# Mutations in a minibinder against a ParB-like nuclease domain-containing protein

Target, a ParB-like nuclease domain-containing protein: MAERKINTEIWLKNPRHSNYPAAADYLDLLLPRSRVQKIVAELKKEKTVLKKAKDILRASQLPLLPPENIHVKENIAKVKSGKKLSPVLLVRSERLIIADGYHRVCSIYYLSEDFDIPCRITDNR

Starting binder: QFTKEESKDMIKIAIAIRRAYARRLGLSGDDDENFSVENLSPAERRRMEEMWAEFDRKYPRAAAALQ

The two are predicted to dock like this:
Amino acid sequence: MAERKINTEIWLKNPRHSNYPAAADYLDLLLPRSRVQKIVAELKKEKTVLKKAKDILRASQLPLLPPENIHVKENIAKVKSGKKLSPVLLVRSERLIIADGYHRVCSIYYLSEDFDIPCRITDNR
Amino acid sequence: QFTKEESKDMIKIAIAIRRAYARRLGLSGDDDENFSVENLSPAERRRMEEMWAEFDRKYPRAAAALQ
């Protein structure tokens, strides 16, 4: 049975404010600053949508990090402790860019590959 | 990869911990963005440890994977 709403027991409804500068820092490695500023502004306006961890990894062509990865372990521990995870920030390009949240995607994959991940997504333009 | 039962019970424990914290502090809704285990009362921490100990006994493989 597919869930159609954000699971607010494990996810924040909106990305944390600190996730946007983090995404900008990563995107600065890939794109000109003026483009990055536009993309981040658009991500702040986007509605949150649901994507599966498996689909995000495949579309980005990024590997599933091993469960021994310290950041993957930290995110799983975060869920265990009752802390909520922040929605993931995505950018459509030739490949899907995970601007923020790669370790969270991997961590949720290990909990269940069928779990929906709340995301904000915009185009690279 | 955790089984569906392992993940469900893990999340149930996490929810119970956060709800106990919110109830003690009179927090309403999901206004718990900065919740942390560090802020649990001693009684809440003991209850959390009991629940995770029960989980670890029920699911030893999952417990080992989380070490």

All structures and all effects on binding, whether gains, losses or ties, were computed rather than measured.

1. The first mutant had lysine in place of the binder's Gln67, the terminal residue, whose backbone hydrogen-bonded to the target's Lys73. Predicted binding held, and the starting design remained the running best. Lysine kept the bond, as expected for a main-chain contact.

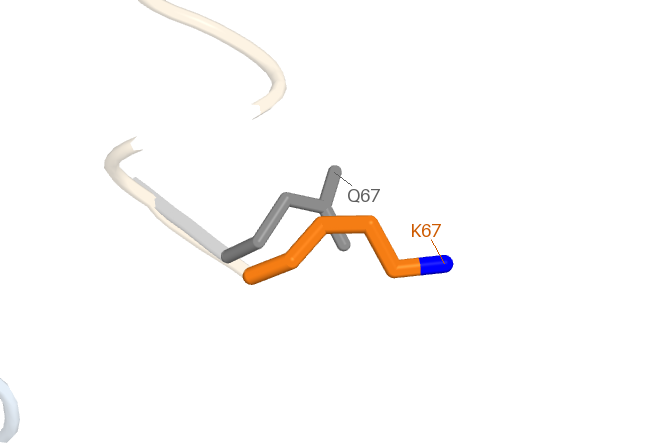
Lysine (orange) in place of binder Gln67 (gray), with no target residue (blue in other close-ups) near enough to be drawn. The close-ups each come from a single predicted structure, whose polar contacts are dashed; the discussion ignores those that don't recur across predictions.

2. Tryptophan was put in place of the binder's Leu66, which lay against the target's Lys80 from the third helix. This mutant was predicted to bind more avidly and became the running best. The indole reached the target's Pro67, Ile76 and Tyr110, probably burying more nonpolar surface. The binder's Ile17 also settled against target Ser81, and its Trp52 gained a hydrogen bond to the backbone of target Lys80.

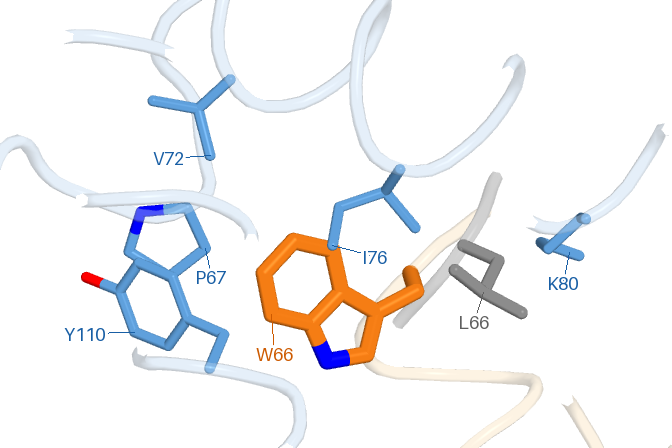
Tryptophan in place of binder Leu66, with target Pro67, Val72, Ile76, Lys80 and Tyr110.

3. The binder received tryptophan in place of Gln1, which hydrogen-bonded to the backbone of target Tyr109, and leucine in place of Ile17, which rested on target Ser81. The modelled interaction suffered greatly. Trp1 met target Tyr110 but made no hydrogen bond, Leu17 only grazed Ser81, and the binder's Trp66 lost contact with Tyr110. Either mutation could have been responsible.

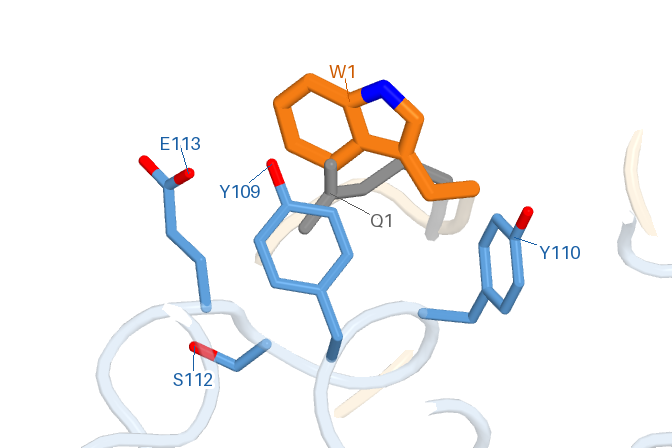
Tryptophan in place of binder Gln1, with target Tyr109, Tyr110, Ser112 and Glu113.

4. This mutant carried isoleucine in place of Gln1, tyrosine in place of Ala14 and serine in place of Phe35. Besides Gln1's bond to target Tyr109, Ala14 had skimmed target Val79, Lys80 and Gly82, and Phe35 had covered target Ser81, Gly82 and Lys83. The computed verdict was strongly detrimental, with no reliable bound structure. Crowding by tyrosine, loss of the phenyl ring and loss of the hydrogen bond were all plausible causes.

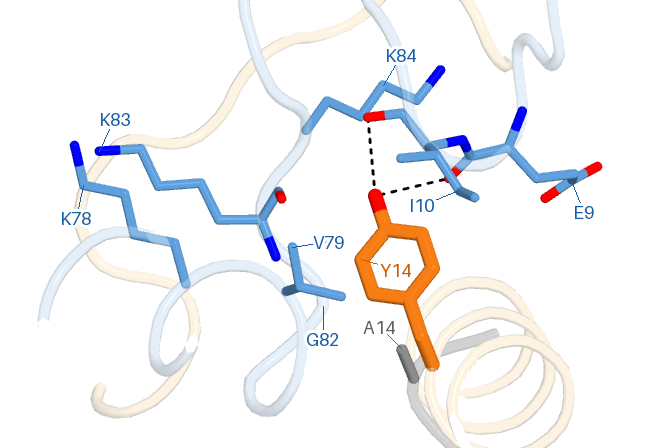
Tyrosine in place of binder Ala14, with target Glu9, Ile10, Lys78, Val79, Gly82, Lys83 and Lys84.

5. Threonine was tested in place of the binder's Val37, a loop residue touching target Ser81. By prediction, the mutant bound less strongly. Threonine, similar in shape, kept the contact, so its hydroxyl may have been a poor substitute for a methyl group there.

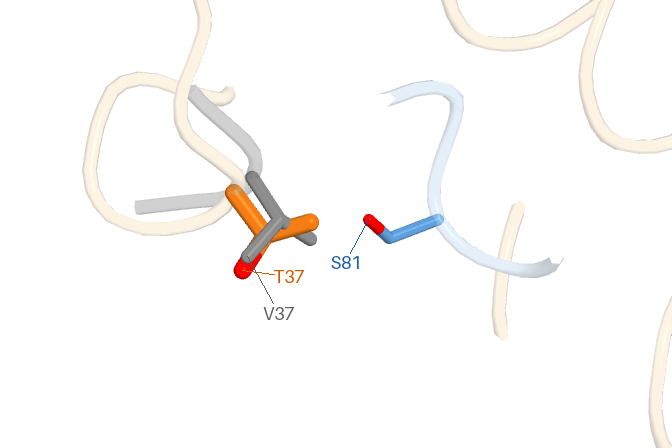
Threonine in place of binder Val37, with target Ser81.

6. The binder was given threonine in place of Ser7, alanine in place of Arg18 and leucine in place of Glu33. Ser7 and Arg18 had hydrogen-bonded to the target backbone at Leu111 and Gly82, respectively. Arg18 also lay along target Lys84 despite their like charges, and Glu33 brushed target Leu12. Predicted binding worsened sharply, and no dependable complex emerged. Removing arginine's long, hydrogen-bonding side chain was a possible cause, though it was not tested alone.

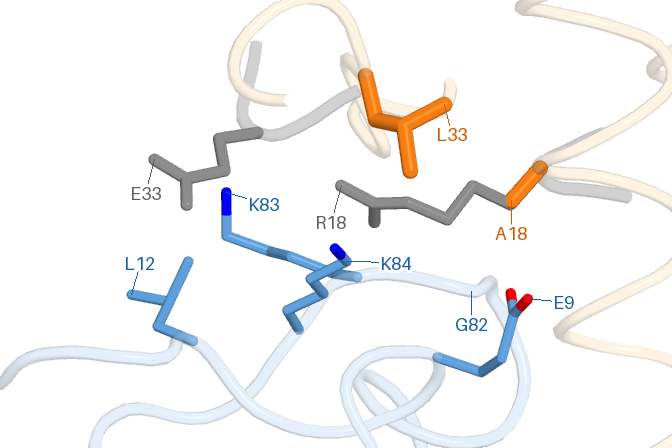
Alanine and leucine in place of binder Arg18 and Glu33, laid onto the earlier pose, with target Glu9, Leu12, Gly82, Lys83 and Lys84.

7. Glutamine went in place of the binder's Met10, which nestled against target Lys80 and Leu111, and tryptophan in place of Glu33, at the edge of target Leu12. The mutant was expected to bind far less avidly than the running best. It could not be placed with confidence. A polar amide may have suited methionine's nonpolar site poorly, although the bulky tryptophan could also have contributed.

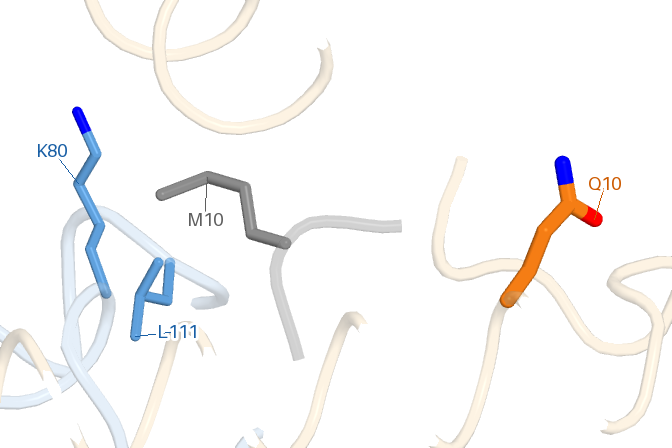
Glutamine in place of binder Met10, laid onto the earlier pose, with target Lys80 and Leu111.

8. The next mutant had valine in place of the binder's Phe2, which shared a backbone-to-backbone hydrogen bond with target Tyr110 and leaned on target Leu111. The predicted interaction suffered severely, leaving no trustworthy pose. Since valine can make the same backbone bond, the likely deficit was the aromatic ring, which helped seat the binder's N-terminus.

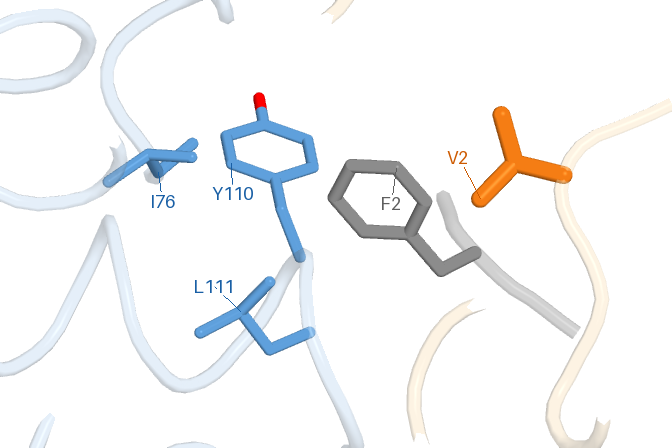
Valine in place of binder Phe2, with target Ile76, Tyr110 and Leu111.

9. Histidine was introduced in place of the binder's Ile17, which sat against target Ser81. The mutation was computed to be detrimental. Histidine only skirted target Lys80 and Ser81, and the binder's Trp52 lost its bond to the Lys80 backbone. The flat, polar ring apparently fitted less well than isoleucine's branched hydrocarbon.

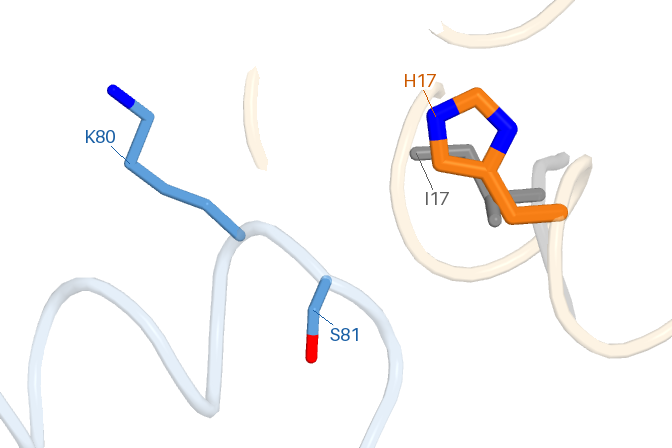
Histidine in place of binder Ile17, with target Lys80 and Ser81.

10. The binder received serine in place of Ala14, which grazed target Val79, Lys80 and Gly82; methionine in place of Ile17, on target Ser81; and methionine in place of Asp32, salt-bridged to target Lys84. As modelled, this mutant probably bound less strongly. Ser14 hydrogen-bonded to the target backbone at Val79 and Gly82, and Met17 still met Ser81, but Met32 made no lasting contact. The binder's Phe35 left target Ser81 and Lys83, and its Trp52 lost the bond to target Lys80. These losses seemingly outweighed the new bonds.

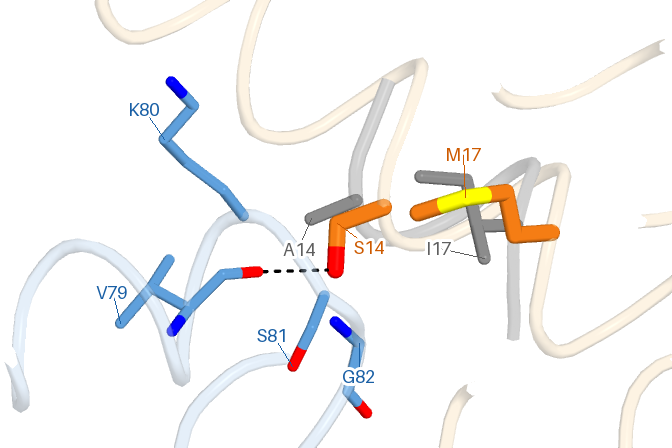
Serine and methionine in place of binder Ala14 and Ile17, with target Val79, Lys80, Ser81 and Gly82.

11. Phenylalanine was tried in place of the binder's Trp66, which spanned target Pro67, Ile76 and Tyr110. Computed binding worsened. Phenylalanine touched the same residues, while the binder's Ile17 slipped off target Ser81. Like the original leucine, the smaller ring probably covered this patch less fully than indole.

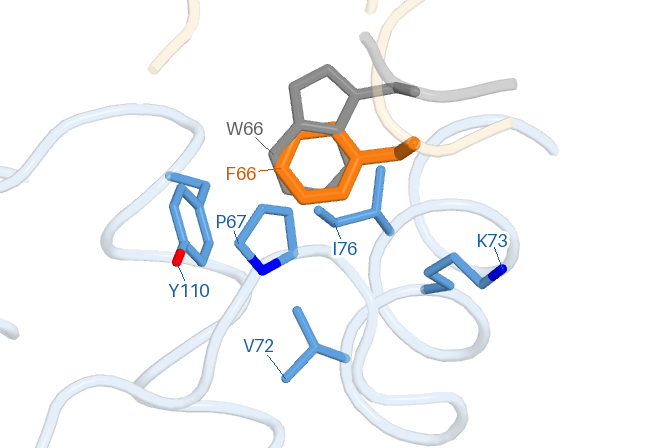
Phenylalanine in place of binder Trp66, with target Pro67, Val72, Lys73, Ile76 and Tyr110.

12. This mutant combined threonine in place of Ser7, hydrogen-bonded to the backbone of target Leu111, with glycine in place of Ala14, in light contact with target Val79, Lys80 and Gly82. It was predicted to bind more avidly and became the running best. Thr7 kept the bond and added packing against target Leu111 and Phe115, while Gly14 stayed in light contact. Threonine's extra methyl may have filled a gap, or glycine may have eased the helix's approach; the two were not separated.

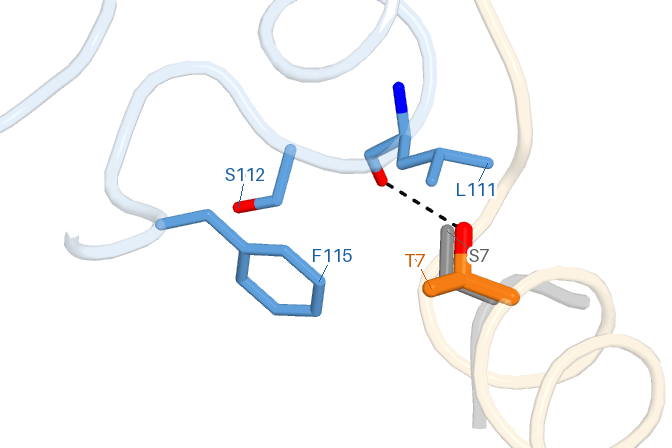
Threonine in place of binder Ser7, with target Leu111, Ser112 and Phe115.

13. The binder took leucine in place of Arg18, lysine in place of Arg19 and leucine in place of Glu33. Arg18 had contacted target Lys84 and hydrogen-bonded to the backbone of target Gly82, Arg19 had formed a salt bridge with target Glu9, and Glu33 had brushed target Leu12 and Arg16. The modelled interaction suffered heavily, with no credible bound arrangement. As in mutant 6, both Arg18 and Glu33 were gone, suggesting that at least one mattered.

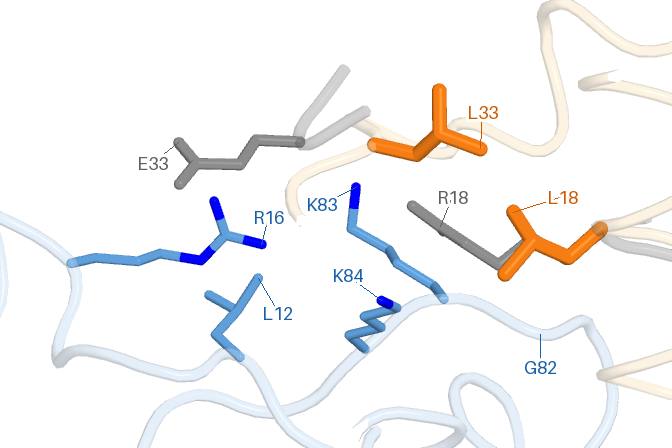
Leucine in place of binder Arg18 and Glu33, laid onto the earlier pose, with target Leu12, Arg16, Gly82, Lys83 and Lys84.

14. Lysine was put in place of the binder's Ile13, which just reached target Lys80, and glutamate in place of Ile15, which lay against target Glu9. The predicted effect was highly detrimental, and the binder's placement became uncertain. Each new charge would have neighboured a like charge on the target, so repulsion at either site was a reasonable explanation.

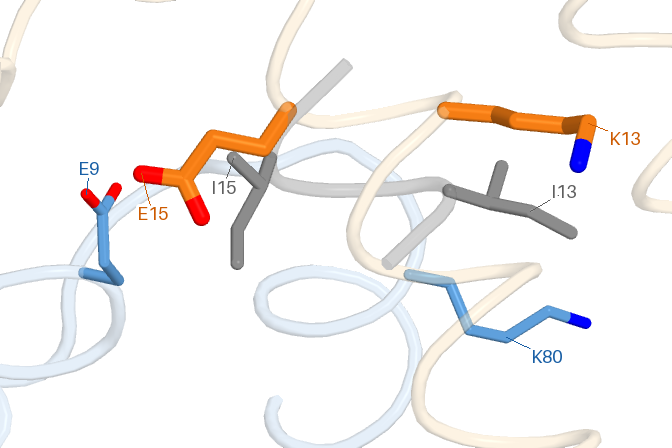
Lysine and glutamate in place of binder Ile13 and Ile15, laid onto the earlier pose, with target Glu9 and Lys80.

15. Isoleucine went in place of the binder's Thr7, which touched target Leu111 and Phe115 and hydrogen-bonded to the Leu111 backbone. The mutant was expected to bind less strongly. Isoleucine retained the packing but could not form the bond. The binder's Phe2 also lost its backbone bond to target Tyr110, and its Ile11 left target Phe115. New contacts from binder Asp32 to target Leu12, Arg16 and Lys84 did not compensate, suggesting that the hydroxyl helped anchor this end of the helix.

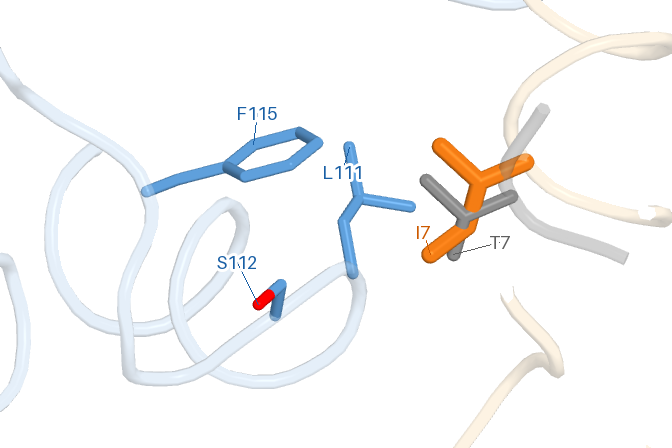
Isoleucine in place of binder Thr7, with target Leu111, Ser112 and Phe115.

16. The binder received arginine in place of Ala22, proline in place of Val37 and tryptophan in place of Phe55. Of the old residues, only Val37 reached the target, by now just grazing Ser81. Predicted binding improved, making this the running best. Pro37 sat against target Ser81, the binder's Phe2 added contact with target Tyr110, and its Met10 reached target Ile76 and Val79. Proline may have stiffened the loop, but indirect effects of Arg22 and Trp55, which made no persistent target contact, could not be excluded.

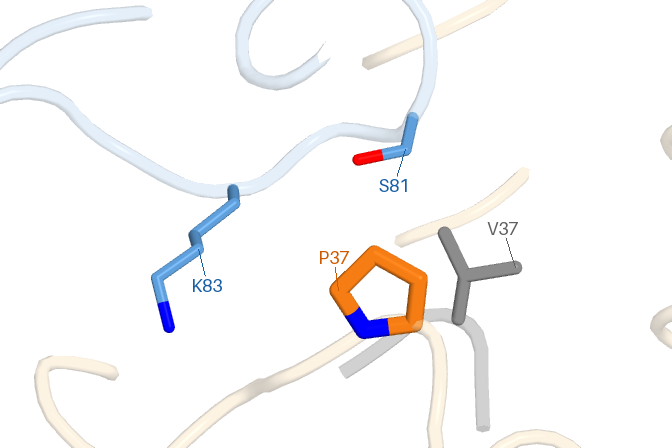
Proline in place of binder Val37, with target Ser81 and Lys83.

Mutant 16 was the best overall and was predicted to bind far better than the starting design. It carried Thr7, Gly14, Arg22, Pro37, Trp55 and Trp66.

Final binder: QFTKEETKDMIKIGIAIRRAYRRRLGLSGDDDENFSPENLSPAERRRMEEMWAEWDRKYPRAAAAWQ

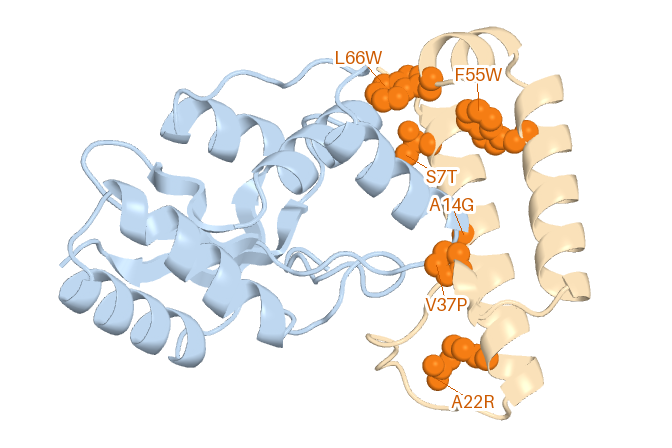
The final complex, with the target pale blue, the binder pale orange and side chains that differ from the start as orange spheres.

The predictions favored nonpolar cover over the target's Pro67, Ile76, Tyr110, Leu111 and Phe115. Binder Phe2 and Trp66 provided large aromatic rings, supported by Met10 and Ile11, while position 7 did best with a hydroxyl for the backbone of target Leu111. Along the target's Val79 to Lys84, the preferred binder had a very small residue at 14, nonpolar Ile17, Phe35 and Pro37, and backbone-directed hydrogen bonds from Arg18 and Trp52. Binder Gln1 bonded to the backbone of target Tyr109, and Arg19 paired with target Glu9.

The models disfavored smaller side chains at binder positions 2 and 66, polar ones at 17 and 37, and isoleucine at 7. Less certainly, because these came only in combination, they argued against bulk at 14, polarity at 10, like charges facing target Glu9 or Lys80, and replacing binder Gln1, Arg18, Asp32, Glu33 or Phe35.